# Editing a nanobody against ribosome-binding factor A

The target is ribosome-binding factor A from an Acidobacteriota bacterium.

Target sequence: MQPSRRPQRIALQIQHEVSVMISRDMKDRRVGFVTVTGVQMSPDLRHARIFVSLMGSEEEKKESMDTLTHAAGWIRRELGQRIRMKFVPEIAFLTDTSQDYGRHIDELIDKIHGNTDE

Starting nanobody, numbered sequentially: QVKLEESGGGSVQTGGSLRLTCAASGRTSSIDQVGWFRQAPGKEREFVSGIRVFTGSTGYADSVKGRFTISRDNAKNTVDLQMNSLKPEDTAIYYCAALVLEREGGDFTIEWYWGQGTQVTVSS

Computed backbone of the complex, before any changes:
């Protein structure tokens, strides 16, 4: 099993915390049916691209992305309170157009959780 | 573990209605989102409708909006899809899926659990 790298480990923590924020803490009901599919960290850990899959009508998808983008400041502040980091990254939301949510999620989980000895 | 079981599928004529039910069992308190997906022969699985458990927000694909209604029954721990004004194009196997977010013992998991599917057939 290859050792985990710090940017990759932080990316997975951000994915989890943003997923929880969207699902449980974010009270704006204009955030529709959204799944966080991945996070890409810059090497210096100063920037995070948060990939989301949006489902619903085209109008619902647009409203979800607009609402997430508007809330980016709040999400960044919450990340700083939930994850121990030297610097809280700037965040940006990007659309993931893949429709294979189950397979994509399984691949991510295999890389971070169940395959530590691999 | 979360187990999902779909019911309510069957055959109807164009213009008819069916109500699908997704019953969840196991560690259901960890379910954050439930969705219905469908797959017609020779086509890729596609999103139909979804509901966010904690906020109640719902979403629908354009092809079903106005005809299908998703709802959740907290007492029965079920998610239903009411399908009205059915068309032959709605013929597919319908799958229930649940997104589960868990943190246990320092570990973090995001898992989608899928039911076995229920056939819906809409005849002319």
């Amino acid at each position: 099993m290859q050792p985990s790298r710090r940017p990759q480990r932080i990316a997975l923590q951000i994915q989890h915390e943003v997923s929880v924020m969207i699902s449980r803490d974010m009270k704006d009901r204009r955030v529709g049916f959204v799944t966080v599919t991945g996070v890409q960290m810059s090497p210096d850990l100063r920037h995070a691209r948060i990939f989301v899959s949006l489902m619903g009508s085209e109008e619902e998808k647009k409203e979800s992305m607009d609402t997430l983008t508007h809330a980016a400041g709040w999400i960044r502040r919450e990340l700083g309170q939930r994850i121990r980091m030297k610097f809280v990254p700037e965040i940006a939301f990007l659309t993931d157009t893949s429709q294979d949510y189950g397979r994509h999620i399984d691949e991510l989980i295999d890389k971070i959780h169940g395959n530590t000895d691999e | 573990q979360v187990k999902l079981e779909e019911s309510g599928g069957g055959s109807v004529q164009t213009g008819g209605s069916l109500r699908l039910t997704c019953a969840a069992s196991g560690r259901t308190s960890s379910i954050d989102q439930v969705g219905w997906f469908r797959q017609a022969p020779g086509k890729e699985r596609e999103f139909v409708s979804g509901i966010r458990v904690f906020t109640g927000s719902t979403g629908y694909a354009d092809s079903v909006k106005g005809r299908f209604t998703i709802s959740r029954d907290n007492a029965k721990n079920t998610v239903d899809l009411q399908m009205n004004s059915l068309k032959p194009e709605d013929t597919a196997i319908y799958y229930c899926a649940a997104l589960v977010l868990e943190r246990e013992g320092g570990d973090f998991t995001i898992e989608w659990y899928w039911g076995q599917g229920t056939q819906v057939t809409v005849s002319s």

Every structure here, and every gain, loss or tie in binding, is computed rather than measured.

## Glutamine 33 to asparagine

Problem: In the binder's CDR1, Gln33 rests on target Phe33 and hydrogen-bonds to the backbone of target Val34. Is asparagine likely to reinforce the interaction?

Solution: No, it is likely left as is, and the starting design remains the baseline. The shorter Asn33 still meets target Phe33 but loses the hydrogen bond, which apparently matters little.

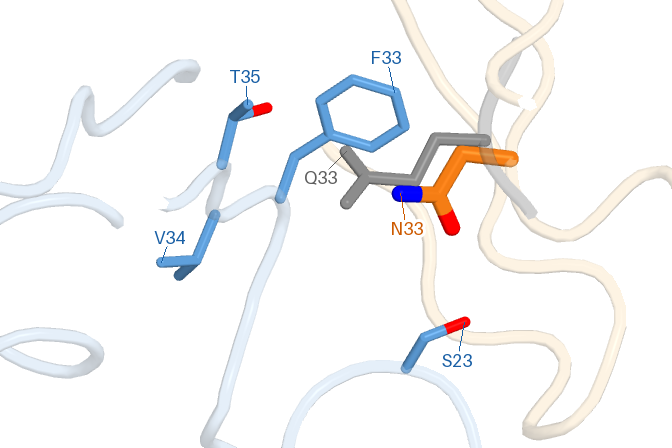
Glutamine 33 to asparagine near target Phe33 and Val34, with the old side chain gray, the new one orange and target residues blue. Only one of the repeated predictions is pictured each time, with dashes for its possible hydrogen bonds; only those that persist from model to model count as bonds in the text.

## Phenylalanine 54 to valine, glutamate 111 to serine, tryptophan 112 to phenylalanine

Problem: CDR2's Phe54 lies against target Arg24. In CDR3, Glu111 has no stable contact, while Trp112 meets target Phe33 and Tyr101. Would I regret ordering this mutant?

Solution: Probably; predicted binding gets worse. Val54 only grazes target Ser23, Ser111 stays unengaged, and Phe112 keeps only target Tyr101. Reduced aromatic packing may be responsible, though no edit is tested alone.

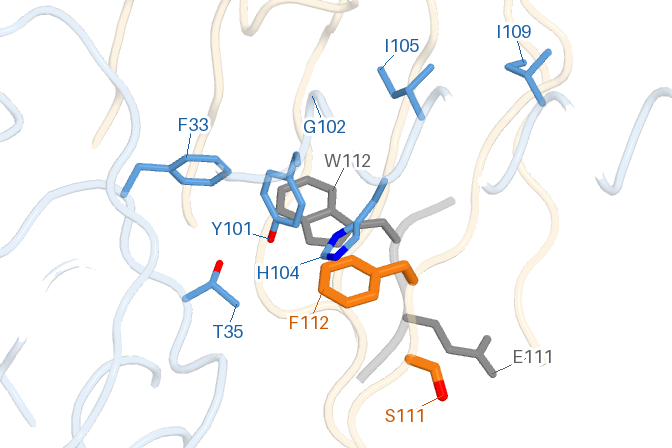
Tryptophan 112 to phenylalanine and glutamate 111 to serine, with target Phe33 and Tyr101.

## Isoleucine 110 to glutamine

Problem: CDR3's Ile110 leans on target Gln15. Does the glutamine mutant outperform the baseline at binding?

Solution: Yes, it is predicted to, and it becomes the baseline. Gln110 hydrogen-bonds to the backbone of target Val36, and binder Arg52 gains packing against target Gly32. An amide probably suits this polar spot better than a hydrocarbon.

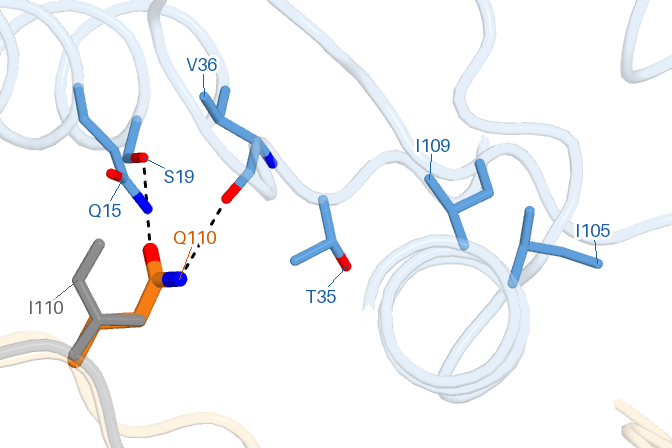
Isoleucine 110 to glutamine, with target Gln15, Ser19 and Val36.

## Arginine 52 to tryptophan

Problem: CDR2's Arg52 lies against target Ile22 and Gly32, hydrogen-bonding to their backbones and that of Val34. Is tryptophan likely to reinforce the interaction?

Solution: No, it is likely undermined severely. No reliable bound arrangement emerges, so the new contacts are unknown. The rigid indole may be too bulky for this site.

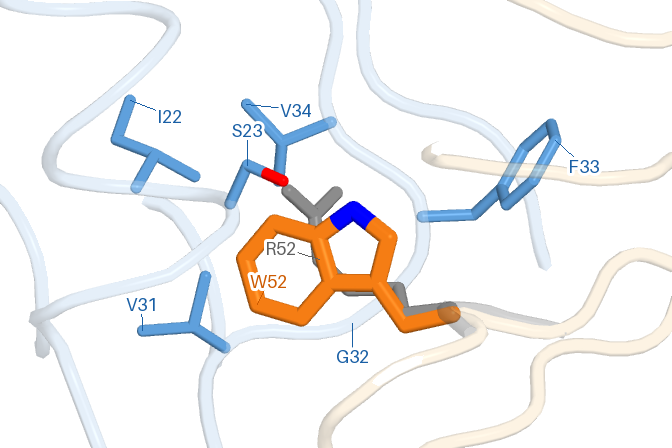
Arginine 52 to tryptophan, overlaid on the earlier pose, with target Ile22, Gly32 and Val34.

## Aspartate 32 to leucine

Problem: CDR1's Asp32 touches and hydrogen-bonds to target Ser23. Would I regret ordering leucine here?

Solution: Probably; modelled binding gets much worse. Leu32 meets target Ser23 and Arg24 without that hydrogen bond. Binder Arg52 also loses its bond to target Val34, and binder Arg103 its salt bridge to target Glu17. With these neighbours, the new packing seems unable to repay the polar losses.

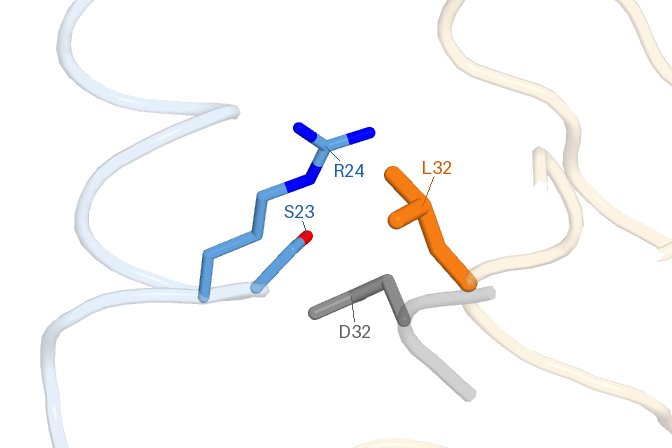
Aspartate 32 to leucine, with target Ser23 and Arg24.

## Valine 53 to tryptophan, phenylalanine 54 to glycine, arginine 103 to phenylalanine

Problem: In CDR2, Val53 has no lasting contact and Phe54 rests on target Arg24. CDR3's Arg103 pairs with target Glu17. Does this mutant outperform the baseline?

Solution: No, it is predicted to underperform. Trp53 finds no steady partner, Gly54 only brushes target Ser23, and Phe103 trades the salt bridge for packing against target His16. Binder Arg52 loses its bonds to target Ile22 and Gly32. Glycine may loosen CDR2, but the edits' effects cannot be separated.

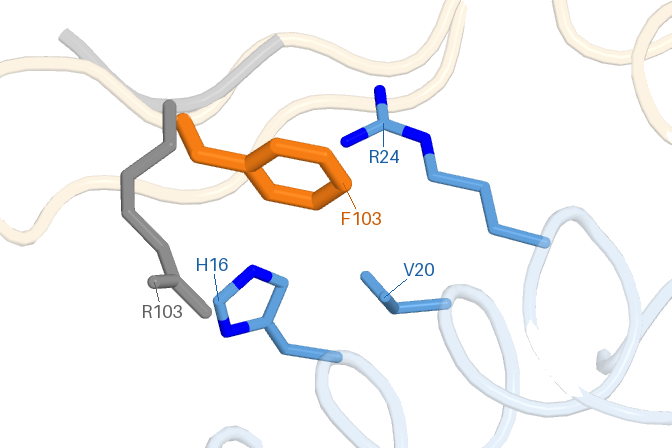
Arginine 103 to phenylalanine, with the old binder overlaid on the new pose beside target His16, Val20 and Arg24.

## Glycine 50 to leucine

Problem: CDR2's Gly50 makes only faint contact with target Phe33. Is leucine likely to reinforce the interaction?

Solution: No, it is likely undermined badly. The mutant has no dependable placement on the target, suggesting too little room for a side chain facing the strand that carries Phe33.

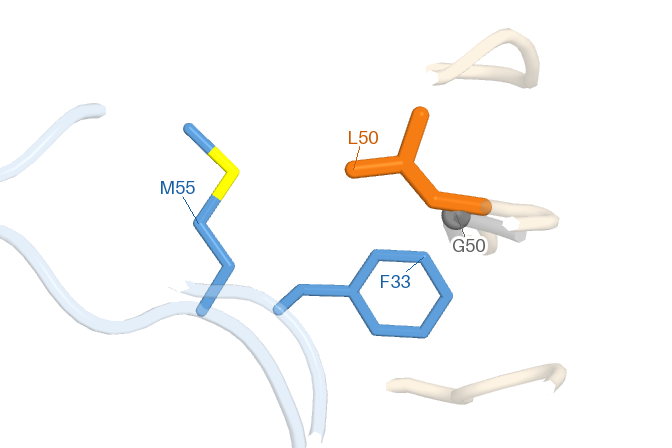
Glycine 50 to leucine, with target Phe33 and Met55.

## Glycine 59 to arginine

Problem: CDR2's Gly59 just grazes target Glu60. Is arginine something I'd regret ordering?

Solution: Probably; predicted binding falls sharply. Arg59 lies against target Gly32, Phe33, Gly56 and Glu60, hydrogen-bonding to Ser64 and the backbones of Arg30 and Glu60. However, binder Ser57 and Tyr60 lose bonds to target Val31 and Glu60, respectively. Accommodating the long side chain may cost more than its contacts return.

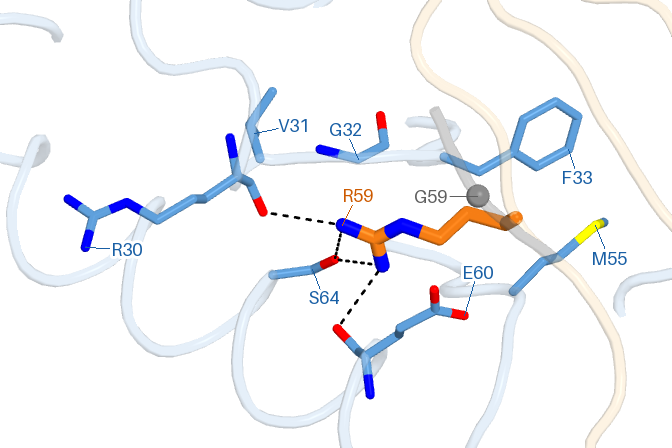
Glycine 59 to arginine, with target Arg30, Phe33, Glu60 and Ser64.

## Aspartate 32 to leucine, leucine 101 to serine, arginine 103 to phenylalanine

Problem: Binder Asp32 hydrogen-bonds to target Ser23. In CDR3, Leu101 rests on target Ser19 and Arg103 pairs with target Glu17. Does this mutant outperform the baseline?

Solution: Yes, it is predicted to bind better, and all three edits enter the baseline. Along the target helix, Leu32 covers Ser19, Val20 and Ser23, bonding to the last through its own backbone. Ser101 hydrogen-bonds to target His16, and Phe103 spreads over target Leu12, Gln13 and His16.

Leu32 fares poorly alone, and Phe103 appears in an earlier losing mutant, so context matters. The small serine may let both settle against the helix, though no mutant isolates it.

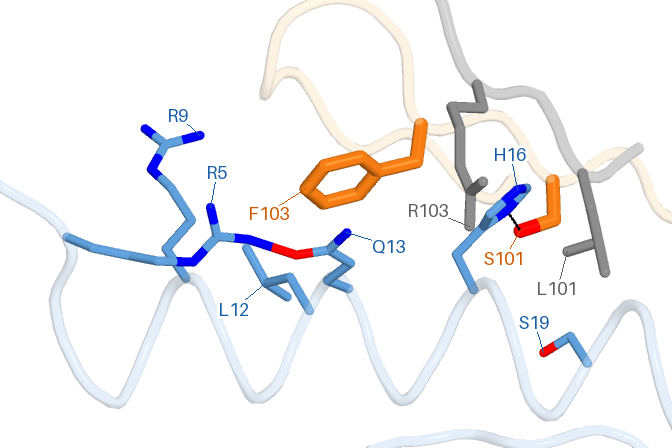
Arginine 103 to phenylalanine and leucine 101 to serine, with the old binder overlaid on the new pose beside target Leu12, Gln13 and His16.

## Leucine 99 to valine

Problem: CDR3's Leu99 sits against target Thr35. Is valine likely to reinforce the interaction?

Solution: No, it is likely weakened greatly. Val99 only skims target Phe33 and Thr35, and binder Gln33 loses a hydrogen bond to that threonine, among other losses. Shorter and branched nearer the backbone, valine probably fits this strand poorly.

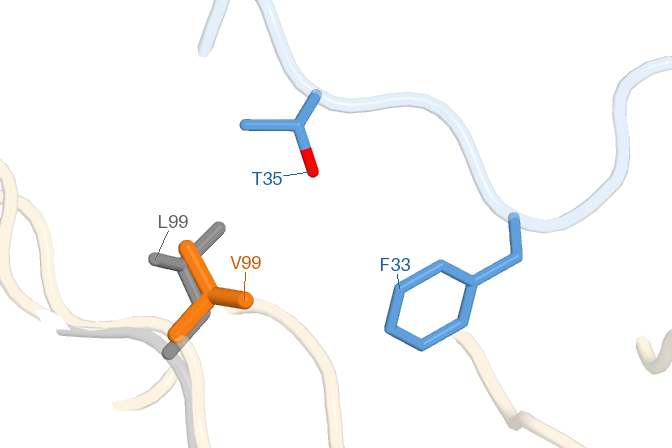
Leucine 99 to valine, with target Phe33 and Thr35.

## Serine 30 to phenylalanine

Problem: CDR1's Ser30 has no consistent target contact. Would I regret ordering phenylalanine?

Solution: Probably; computed binding gets worse. Phe30 finds no partner either, and binder Leu99 loses its packing against target Thr35. The contacts offer no direct explanation.

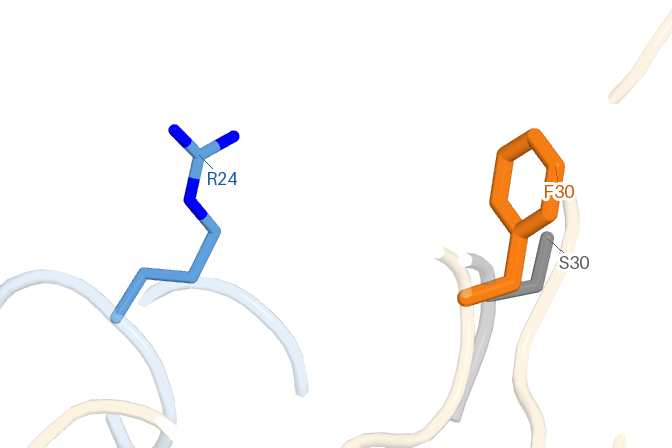
Serine 30 to phenylalanine, with target Arg24.

## Glycine 59 to lysine, phenylalanine 103 to histidine, glycine 106 to tryptophan

Problem: Binder Gly59 brushes target Glu60. In CDR3, Phe103 covers target Leu12, Gln13 and His16, and Gly106 grazes target Arg9. Does this mutant outperform the baseline?

Solution: No, it is predicted to underperform by far, with no trustworthy complex to inspect. Crowding at position 59 would fit the arginine result there, but either CDR3 edit could contribute.

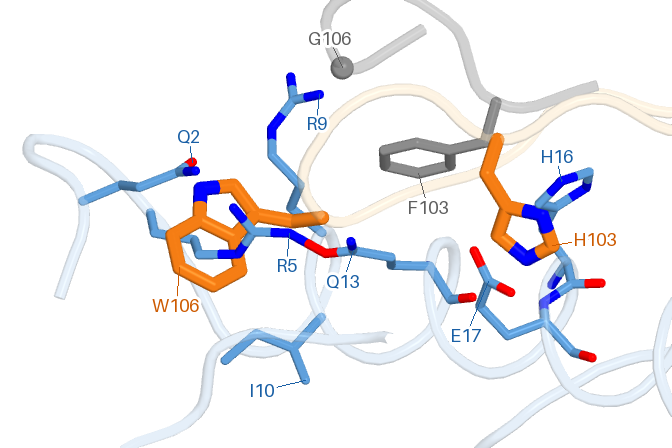
Phenylalanine 103 to histidine and glycine 106 to tryptophan, overlaid on the earlier pose, with target Arg9, Gln13 and His16.

## Serine 29 to alanine, arginine 52 to valine, leucine 99 to isoleucine

Problem: CDR1's Ser29 bonds through its backbone to target Arg24. Binder Arg52 now hydrogen-bonds to the target backbone at Ile22, Met26, Asp28, Val31 and Gly32, while binder Leu99 meets target Thr35. Are these edits likely to reinforce the interaction?

Solution: No, it is likely undermined heavily. Ala29 keeps the backbone bond, but Val52 reaches only target Ser23 and Ile99 scarcely meets target Thr35. Branching near the backbone may fit poorly at either site, as valine at 99 already suggests, though the blame cannot be assigned.

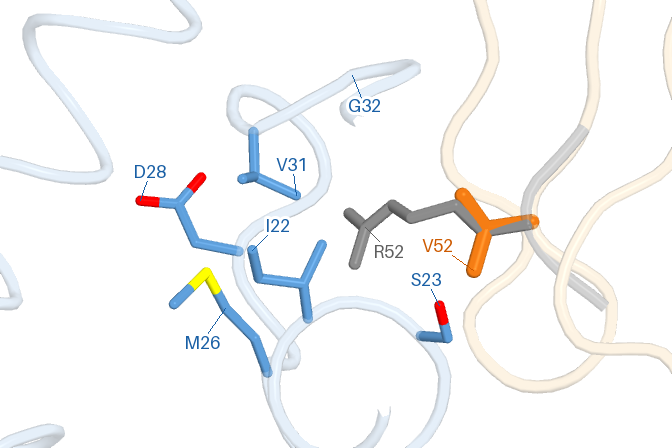
Arginine 52 to valine, with target Ile22, Ser23 and Val31.

## Glycine 50 to valine

Problem: Binder Gly50 lightly touches target Phe33. Would I regret ordering valine?

Solution: Probably; predicted binding gets far worse. As with leucine, no convincing bound structure appears, which supports the idea that space here is tight.

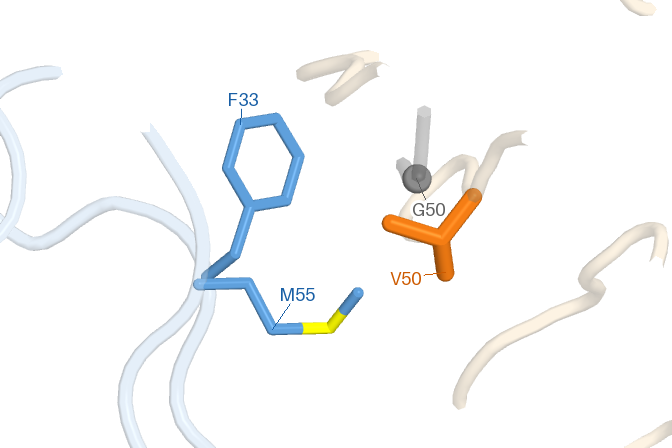
Glycine 50 to valine, with target Phe33 and Met55.

## Arginine 52 to leucine

Problem: Besides its hydrogen bonds to the target backbone, binder Arg52 presses against target Ile22 and Val31. Does the leucine mutant outperform the baseline?

Solution: Yes, it is predicted to, and it becomes the baseline. Leu52 nestles against target Ile22, Ser23 and Phe33. Binder Thr55 gains a hydrogen bond to target Arg29, and binder Ser57 bonds to the backbones of target Arg29 and Gly32, although binder Leu99 loses its packing against target Thr35. Leucine plausibly has the size and shape to fit between helix and strand, while its neighbours take over the polar work.

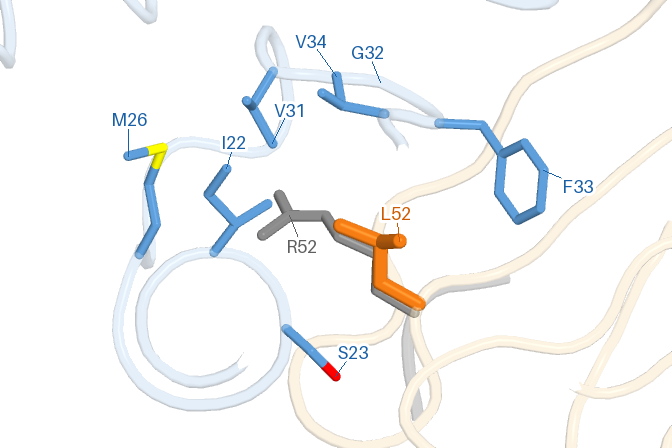
Arginine 52 to leucine, with target Ile22, Ser23 and Phe33.

## Glycine 50 to alanine, glutamate 102 to tyrosine, phenylalanine 108 to leucine

Problem: Binder Gly50 skims target Phe33. In CDR3, Glu102 grazes target His16, and Phe108 covers target Leu12, Gln15 and His16. Are these edits likely to reinforce the interaction?

Solution: No, it is likely much weakened. Ala50 presses on target Phe33, Tyr102 hardly reaches target His16, and Leu108 loses target Leu12. The binder shifts, giving up contacts with target Ser23. Even a methyl at position 50 may displace it, though the other edits could also matter.

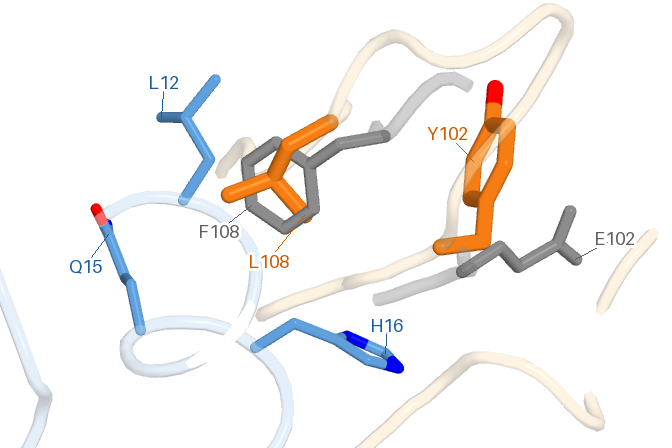
Phenylalanine 108 to leucine and glutamate 102 to tyrosine, with target Leu12, Gln15 and His16.

## The resulting design

The best design carries aspartate 32 to leucine, arginine 52 to leucine, leucine 101 to serine, arginine 103 to phenylalanine and isoleucine 110 to glutamine. It is predicted to bind far better than the start, with a confidently modelled interface.

Final sequence: QVKLEESGGGSVQTGGSLRLTCAASGRTSSILQVGWFRQAPGKEREFVSGILVFTGSTGYADSVKGRFTISRDNAKNTVDLQMNSLKPEDTAIYYCAALVSEFEGGDFTQEWYWGQGTQVTVSS

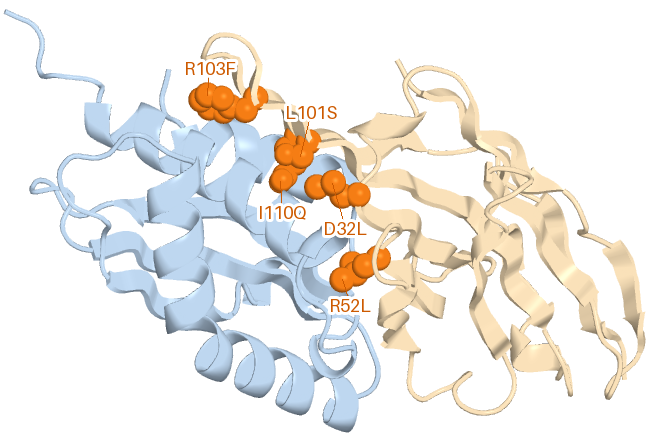
The whole final complex, with the target pale blue, the binder pale orange and side chains that differ from the start as orange spheres.

## What this target wants from a binder

Along the target helix from Leu12 to Arg24, the predictions favor hydrophobic cover from binder Leu32, Phe54, Phe103 and Phe108, interspersed with neutral polar groups. Binder Ser101 bonds to target His16, and Gln110 ends up bonding to target Gln15 and Ser19. Leu32, Ser101 and Phe103 are supported only as a set.

Around target Phe33 and Met55, they favor a close fit from binder Leu52 and the framework's Phe37 and Phe47. Binder Thr55, Ser57 and Tyr60 add hydrogen bonds, and binder Lys65 pairs with target Glu60. Of these, only position 52 is probed by edits.

In the binder, the predictions favor keeping glycine at 50 and 59 and leucine at 99, and avoiding tryptophan at 52 and phenylalanine at 30. Overall, they appear to reward side chains that fit the available space over those that add contacts while disturbing their neighbours.